Designing a Minibinder for Ribonuclease VapC

A proline sits in a loop between helices of the target, ribonuclease VapC from Sulfolobaceae, with hydrophobic and charged side chains around it. A helical minibinder of 74 residues lies across this site. All structures and outcomes here are computed predictions, and none has been tested in the laboratory.

Target sequence: MRIVVDTSALVALYIPEKLSKYIREEMEKNEEYHFLDLIYYEFTNVIRKRVARGEISNDKAMEILKNGYELISNSTVHEGKEVIMEAYEMGLKYSITVYDASLIALANKINGKILTTDLKLLNSLKNTQLYSLFLVGDGVS

Starting binder: SDEDEAEIARLDAQLDPVLGVNIAVTSRLIKLLFENHAAGGKDPEIQRAIREAMAELPGIDPVYLDLAEQKRAI

Modelled complex:
Amino acid sequence: MRIVVDTSALVALYIPEKLSKYIREEMEKNEEYHFLDLIYYEFTNVIRKRVARGEISNDKAMEILKNGYELISNSTVHEGKEVIMEAYEMGLKYSITVYDASLIALANKINGKILTTDLKLLNSLKNTQLYSLFLVGDGVS
Amino acid sequence: SDEDEAEIARLDAQLDPVLGVNIAVTSRLIKLLFENHAAGGKDPEIQRAIREAMAELPGIDPVYLDLAEQKRAI
């Protein structure tokens, strides 16, 4: 299956958290990975913030970034302009950010599903047609 | 403060090895997943190596998560 991997899922691969096991299992099950090009900026900034807050060392952050960039570059990377107008319309309709709507629009375009750890986003879309575009593991909903 | 620095160093000594293992094993797993896809997803040697890498990943250990939270609170 095609999966659109968001920043939170990518971080959970490298920095253990409660949903890391779920993310590992979905990455193993689904061998076709898709990213928006924005992922390079978002992932880098999330890791930078972890270092700035003292949560991880610079040495570990550099290892995480190097490995994450390699994963992204070996995957299918989509330009944001491919989906940006649909994302704008969707953002207005569902009251979500253009960033979140862009991931959803990409998943729709490629007949894929979104892999995320953002339970707040998932819960906010639970009663909408967009919910079917997300991978949902046991206990997520 | 000197007490905060000492506590951070103690927490780092416990957290860094787990994070280091997770990064290294995840890197190997991802390479195997791409190799498996390129081979058509049916190579038993690659599939075995994937299972081994999955088993080597640190569990979502309540001790690790608690130590990480203690560090964040400083």
């Amino acid at each position: 299956m095609r999966i659109v991997v968001d920043t939170s899922a990518l971080v959970a691969l490298y920095i253990p958290e409660k949903l890391s096991k779920y993310i590992r299992e979905e990455m193993e099950k689904n061998e076709e990975y898709h990213f928006l090009d924005l992922i390079y900026y978002e992932f880098t900034n999330v890791i930078r913030k972890r270092v700035a807050r003292g949560e991880i060392s610079n040495d570990k952050a550099m290892e995480i970034l190097k490995n994450g960039y390699e994963l992204i570059s070996n995957s299918t990377v989509h330009e944001g302009k491919e989906v940006i107008m649909e994302a704008y319309e969707m953002g207005l309709k569902y009251s979500i950010t253009v960033y979140d709507a862009s991931l959803i629009a990409l998943a729709n375009k490629i007949n894929g599903k979104i892999l995320t750890t953002d339970l707040k986003l998932l819960n906010s879309l639970k009663n909408t047609q967009l919910y079917s575009l997300f991978l949902v593991g046991d206990g997520v909903s | 403060s000197d007490e905060d620095e000492a506590e951070i160093a103690r927490l780092d000594a416990q957290l860094d090895p787990v994070l280091g293992v997770n990064i290294a094993v995840t890197s190997r797993l991802i390479k195997l997943l791409f190799e498996n896809h390129a081979a058509g997803g049916k190579d038993p040697e690659i599939q075995r190596a994937i299972r081994e890498a999955m088993a080597e990943l640190p569990g979502i250990d309540p001790v690790y998560l608690d130590l990480a939270e203690q560090k964040r609170a400083i």

The proline is the target's P16. Each variant mutates the binder and is compared with the parent, the best design so far.

Problem 1. The binder's Y64, in helix 2, packs on the target's P16. What does Y64E do?

Solution. It is predicted to destabilize the complex greatly. The glutamate finds no steady partner, and hydrogen bonds from the binder's N22 and K71 disappear too. An aromatic ring probably covers proline in a way that a carboxylate cannot.

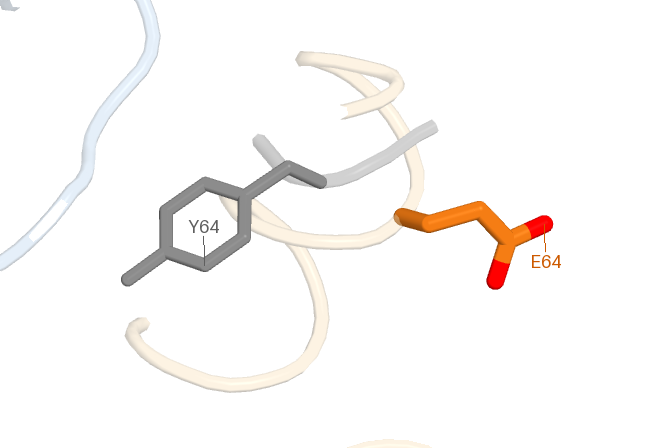
Y64E, with the old binder laid onto the new pose and no target residue near enough to draw; close-ups show old side chains in gray, new ones in orange and target residues in blue. Each close-up shows one of several predicted models, with close polar atoms joined by dashes; only those that persist from model to model count as bonds in the text.

Problem 2. The binder's L19, in helix 1, rests against the target's I15, I56 and K60. How does L19D fare?

Solution. It ranks far worse, and the prediction cannot place the binder with confidence. Despite the nearby lysine, putting a charge against two isoleucines is probably costly.

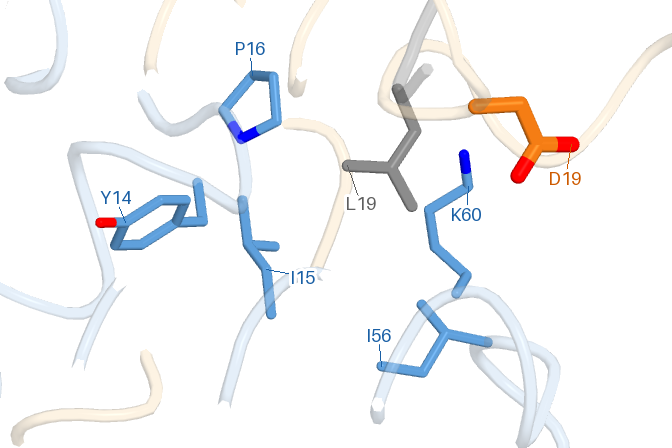
L19D with the target's I15, I56 and K60.

Problem 3. What if the same leucine, packed on the target's I15, I56 and K60, becomes the longer acid in L19E?

Solution. Again the complex is predicted to be far less stable. No reliable pose emerges, which suggests that the trouble is charge in a hydrophobic patch, whatever the side chain's reach.

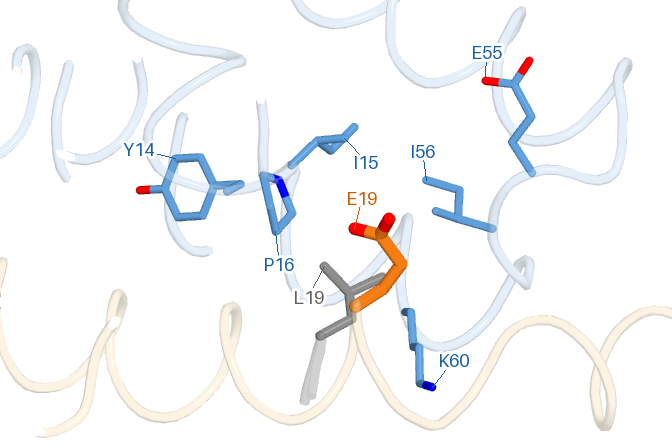
L19E beside the target's I15, I56 and K60.

Problem 4. Further along helix 1, the binder's F34 packs on the target's Y33, L71 and N74. What follows from F34H?

Solution. The variant ranks far below the parent. Histidine hydrogen-bonds to the target's N74 but gives up the packing. The binder shifts, bringing its I23 and T26 against the target's N67 and losing hydrogen bonds to the target's L13 backbone. The larger, nonpolar ring seems to hold this end in place.

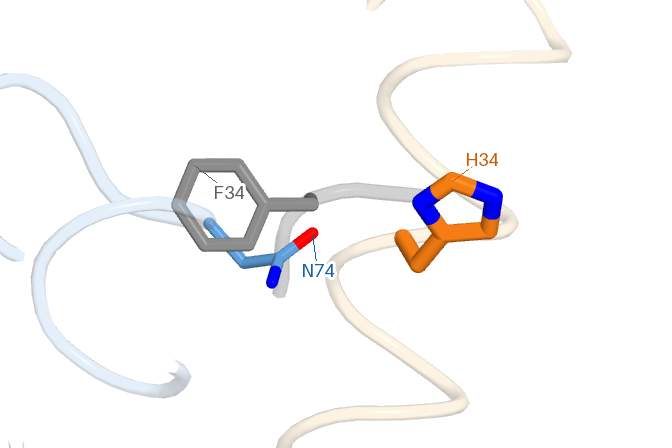
F34H and the target's N74, with the old binder laid onto the new pose.

Problem 5. The binder's S27, in helix 1, hydrogen-bonds to the target's N67, while its M54, in helix 2, lies on the target's R24, E25 and E28. What is the effect of S27A/M54N?

Solution. The pair is predicted to stabilize the complex greatly, and this variant becomes the parent. Alanine only grazes the target's N67, and asparagine hydrogen-bonds to its E28. The binder's D16 gains a hydrogen bond to the target's S57 and a salt bridge with its K60, while some hydrogen bonds to its L13 and R24 vanish. Alanine favors helices and asparagine may suit a charged surface, but neither mutation can be credited alone.

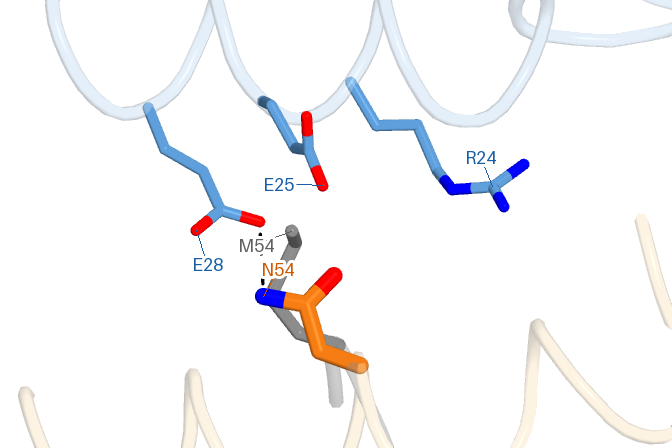
M54N with the target's R24, E25 and E28.

Problem 6. The binder's T26, in helix 1, packs on the target's L13 and Y14 and hydrogen-bonds to the L13 backbone. Its N54 bonds to the target's E28. How does T26V/N54K compare?

Solution. The ranking hardly moves, so the parent stays. Valine keeps the packing without the hydrogen bond, and lysine forms a salt bridge with the target's E28. Either both exchanges are tolerated or their effects cancel.

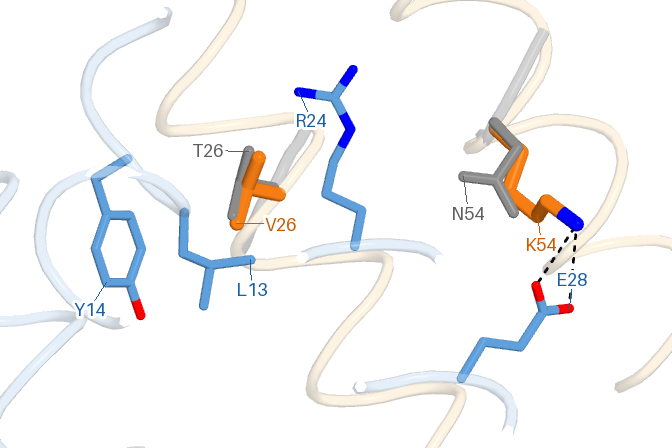
T26V/N54K with the target's L13, Y14, R24 and E28.

Problem 7. In helix 2, the binder's D61 forms a salt bridge with the target's R24, and its Y64 now covers the target's I15 and P16. What does D61R/Y64Q do?

Solution. A large destabilization is predicted. The new arginine brings positive charge close to the target's R24, and glutamine keeps P16 but loses I15. Repulsion and the missing ring may both contribute.

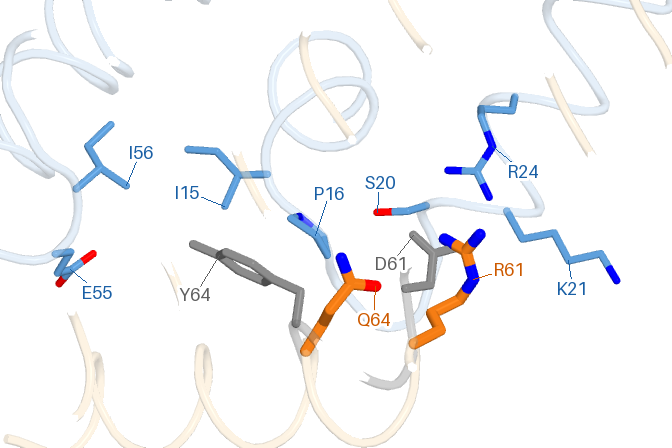
D61R/Y64Q with the target's I15, P16 and R24.

Problem 8. The binder's P17, in helix 1, has no consistent contact with the target. How does P17A rank?

Solution. It is level with the parent and is not kept. Alanine makes no lasting contact either, and any benefit to the helix does not show.

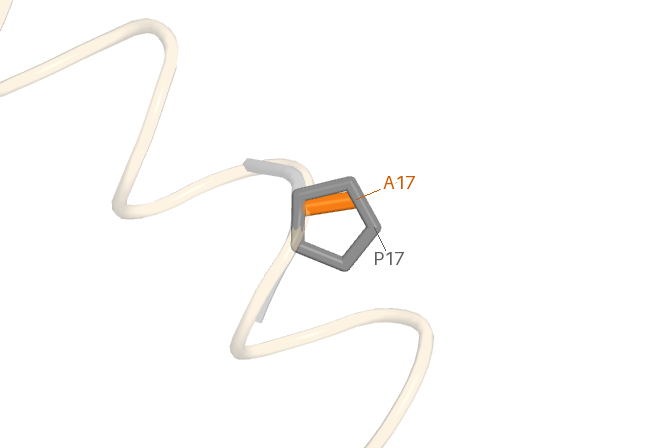
P17A, with no target residue close enough to draw.

Problem 9. The binder's P58, in helix 2, also lacks a steady partner in the current parent. How does P58D rank?

Solution. It ranks better and becomes the new parent. Aspartate forms salt bridges with the target's K21 and R24. The matching charge may help, but so may simply removing a proline from this helix.

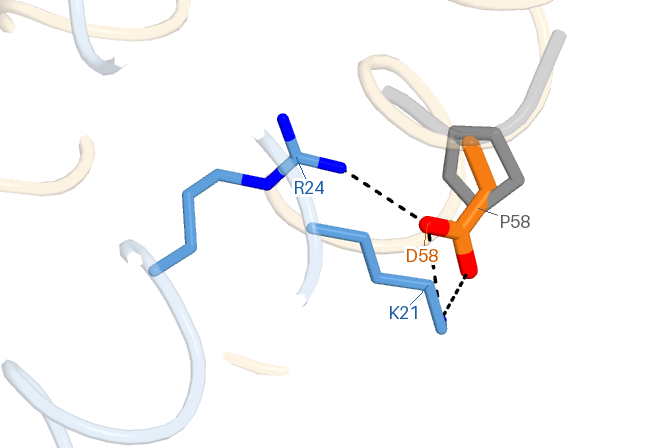
P58D with the target's K21 and R24.

Problem 10. The binder's I50, in helix 2, just brushes the target's E28. What comes of I50V?

Solution. Predicted stability is essentially unchanged, and the parent stands. Valine packs on the target's E28, but this peripheral contact apparently matters little.

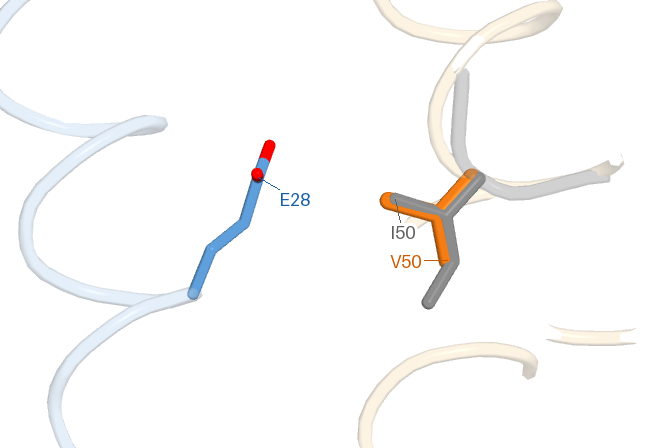
I50V next to the target's E28.

Problem 11. In helix 1, the binder's N22 hydrogen-bonds to the target's Y14 backbone and packs on its P16. The binder's T26 bonds to the target's L13 backbone and packs on L13 and Y14. What about N22H/T26V?

Solution. The variant ties with the parent and is set aside. Histidine preserves the asparagine's contacts and adds packing on the target's Y14, while valine again keeps only the packing. The binder's I30 and L65 gain contacts, but its L19 and Y64 leave the target's I15, so gains may offset losses.

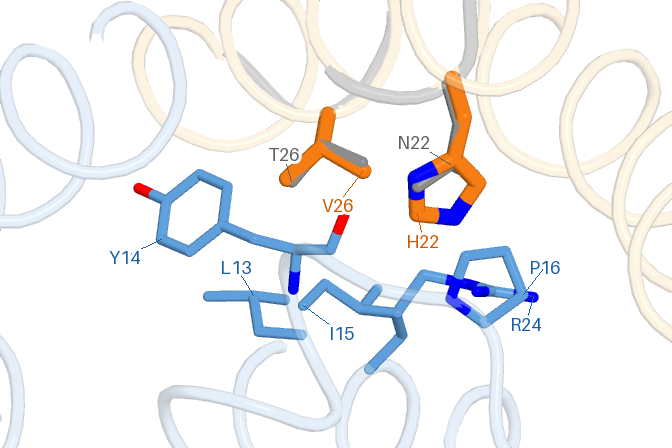
N22H/T26V with the target's L13, Y14 and P16.

Problem 12. The binder's N22 contacts the target's Y14 backbone and P16, and its N54 bonds to the target's E28. What happens when both grow larger in N22R/N54Y?

Solution. No real change is predicted, and the parent remains. Arginine bonds to the target's L13 backbone and packs on Y14 and P16, but approaches the like-charged R24. Tyrosine packs on the target's R24 and E28, hydrogen-bonding to the backbone of the first and to the second. Repulsion and the loss of other contacts with the target's L13 and I15 may cancel these additions.

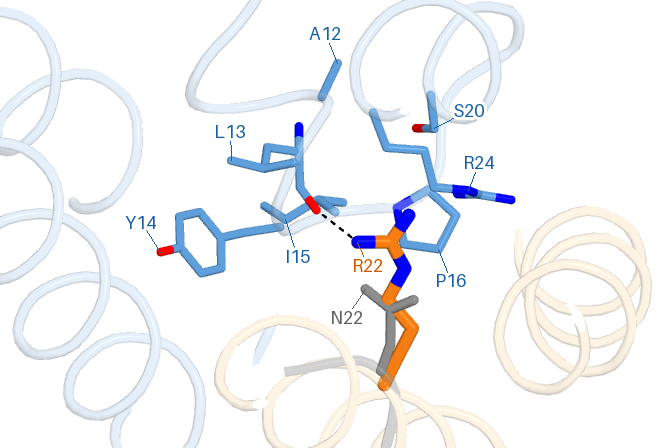
N22R with the target's L13, Y14, P16 and R24.

Problem 13. The binder's D58 forms salt bridges with the target's K21 and R24. What does D58T do?

Solution. It ranks about the same, so aspartate stays. Threonine packs on the target's K21 without either salt bridge. The earlier gain may therefore owe more to replacing proline than to adding charge.

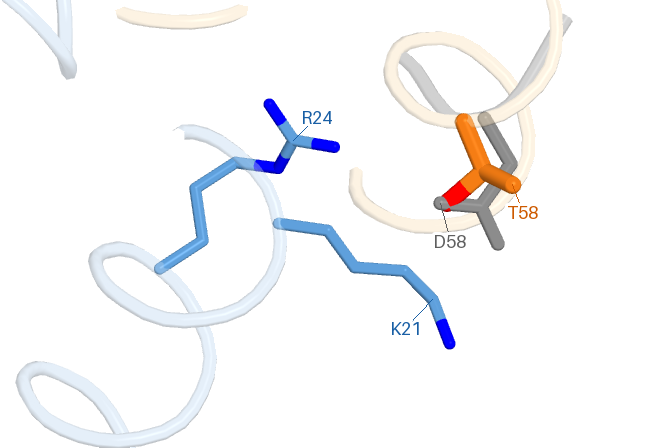
D58T with the target's K21 and R24.

Problem 14. The binder's D61 pairs with the target's R24. How does D61A fare?

Solution. The prediction is neutral, and the mutation is not carried forward. Alanine makes only marginal contact with the target's P16, while the binder's N54 picks up a hydrogen bond to R24. This salt bridge seems dispensable, so its loss alone is unlikely to explain D61R/Y64Q.

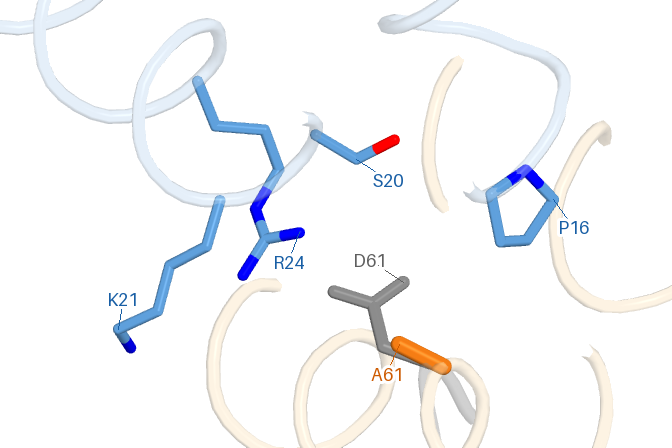
D61A with the target's P16 and R24.

Problem 15. The binder's N22 bonds to the target's Y14 backbone and packs on its P16. What is the result of N22L?

Solution. The ranking holds steady, as does the parent. Leucine loses the hydrogen bond but stays on the target's P16, where the binder's D61 and L65 join it, while contacts with the target's I15 lapse. Every residue tried at this position packs on P16, which may be all it needs to do.

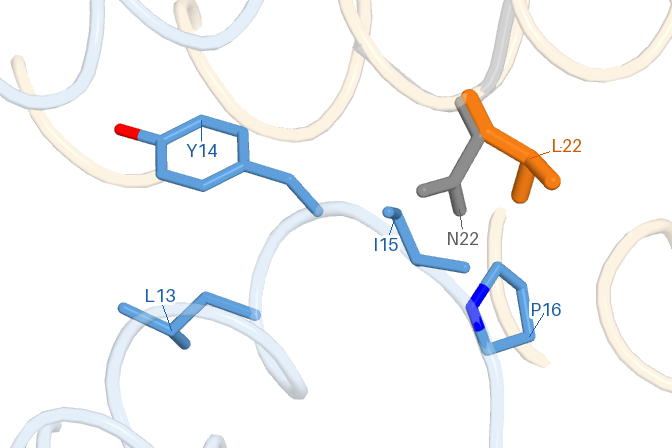
N22L with the target's Y14, I15 and P16.

Problem 16. The binder's I30, in helix 1, packs on the target's L71. How does I30M compare?

Solution. It is on a par with the parent and is not adopted. Methionine reaches the target's L13, M27 and Y33 as well as L71. The contacts do not explain why this wider packing brings no gain.

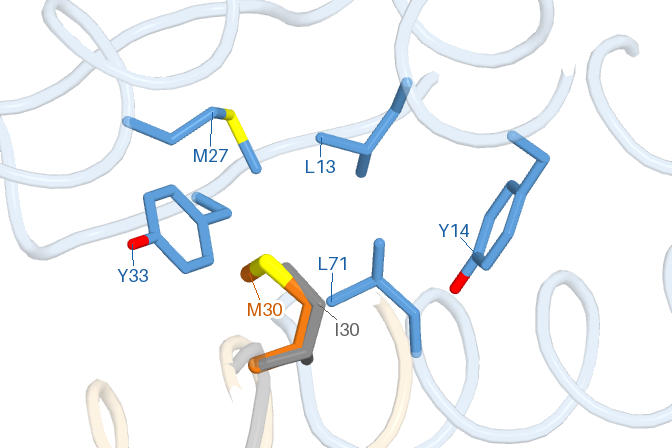
I30M with the target's L13, M27, Y33 and L71.

The best design overall is S27A/M54N/P58D, which ranks far better than the start and has a confidently predicted interface.

Final binder: SDEDEAEIARLDAQLDPVLGVNIAVTARLIKLLFENHAAGGKDPEIQRAIREANAELDGIDPVYLDLAEQKRAI

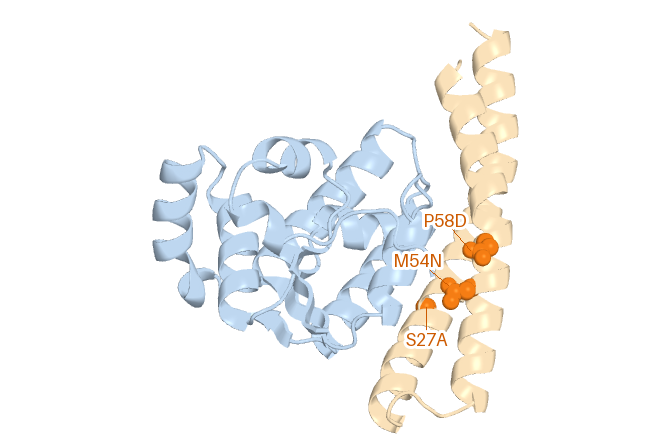
The final complex, with the target in pale blue, the binder in pale orange and the side chains that differ from the start as orange spheres.

The predictions favor hydrophobic anchors on the binder: leucine at 19 against the target's I15, I56 and K60, phenylalanine at 34 against its Y33 and L71, and tyrosine at 64 over its I15 and P16. They disfavor acids at 19 or 64 and histidine at 34. Arginine at 61, near the target's R24, is suspect, though it is never tried alone.

Around these anchors, the predictions favor alanine at binder position 27 together with a polar residue at 54 facing the target's E28, and aspartate or threonine in place of proline at 58. Binder positions 22, 26, 30 and 50 accept the substitutions tried, and 61 accepts alanine. Extra contacts at these tolerant positions bring no predicted gain by themselves.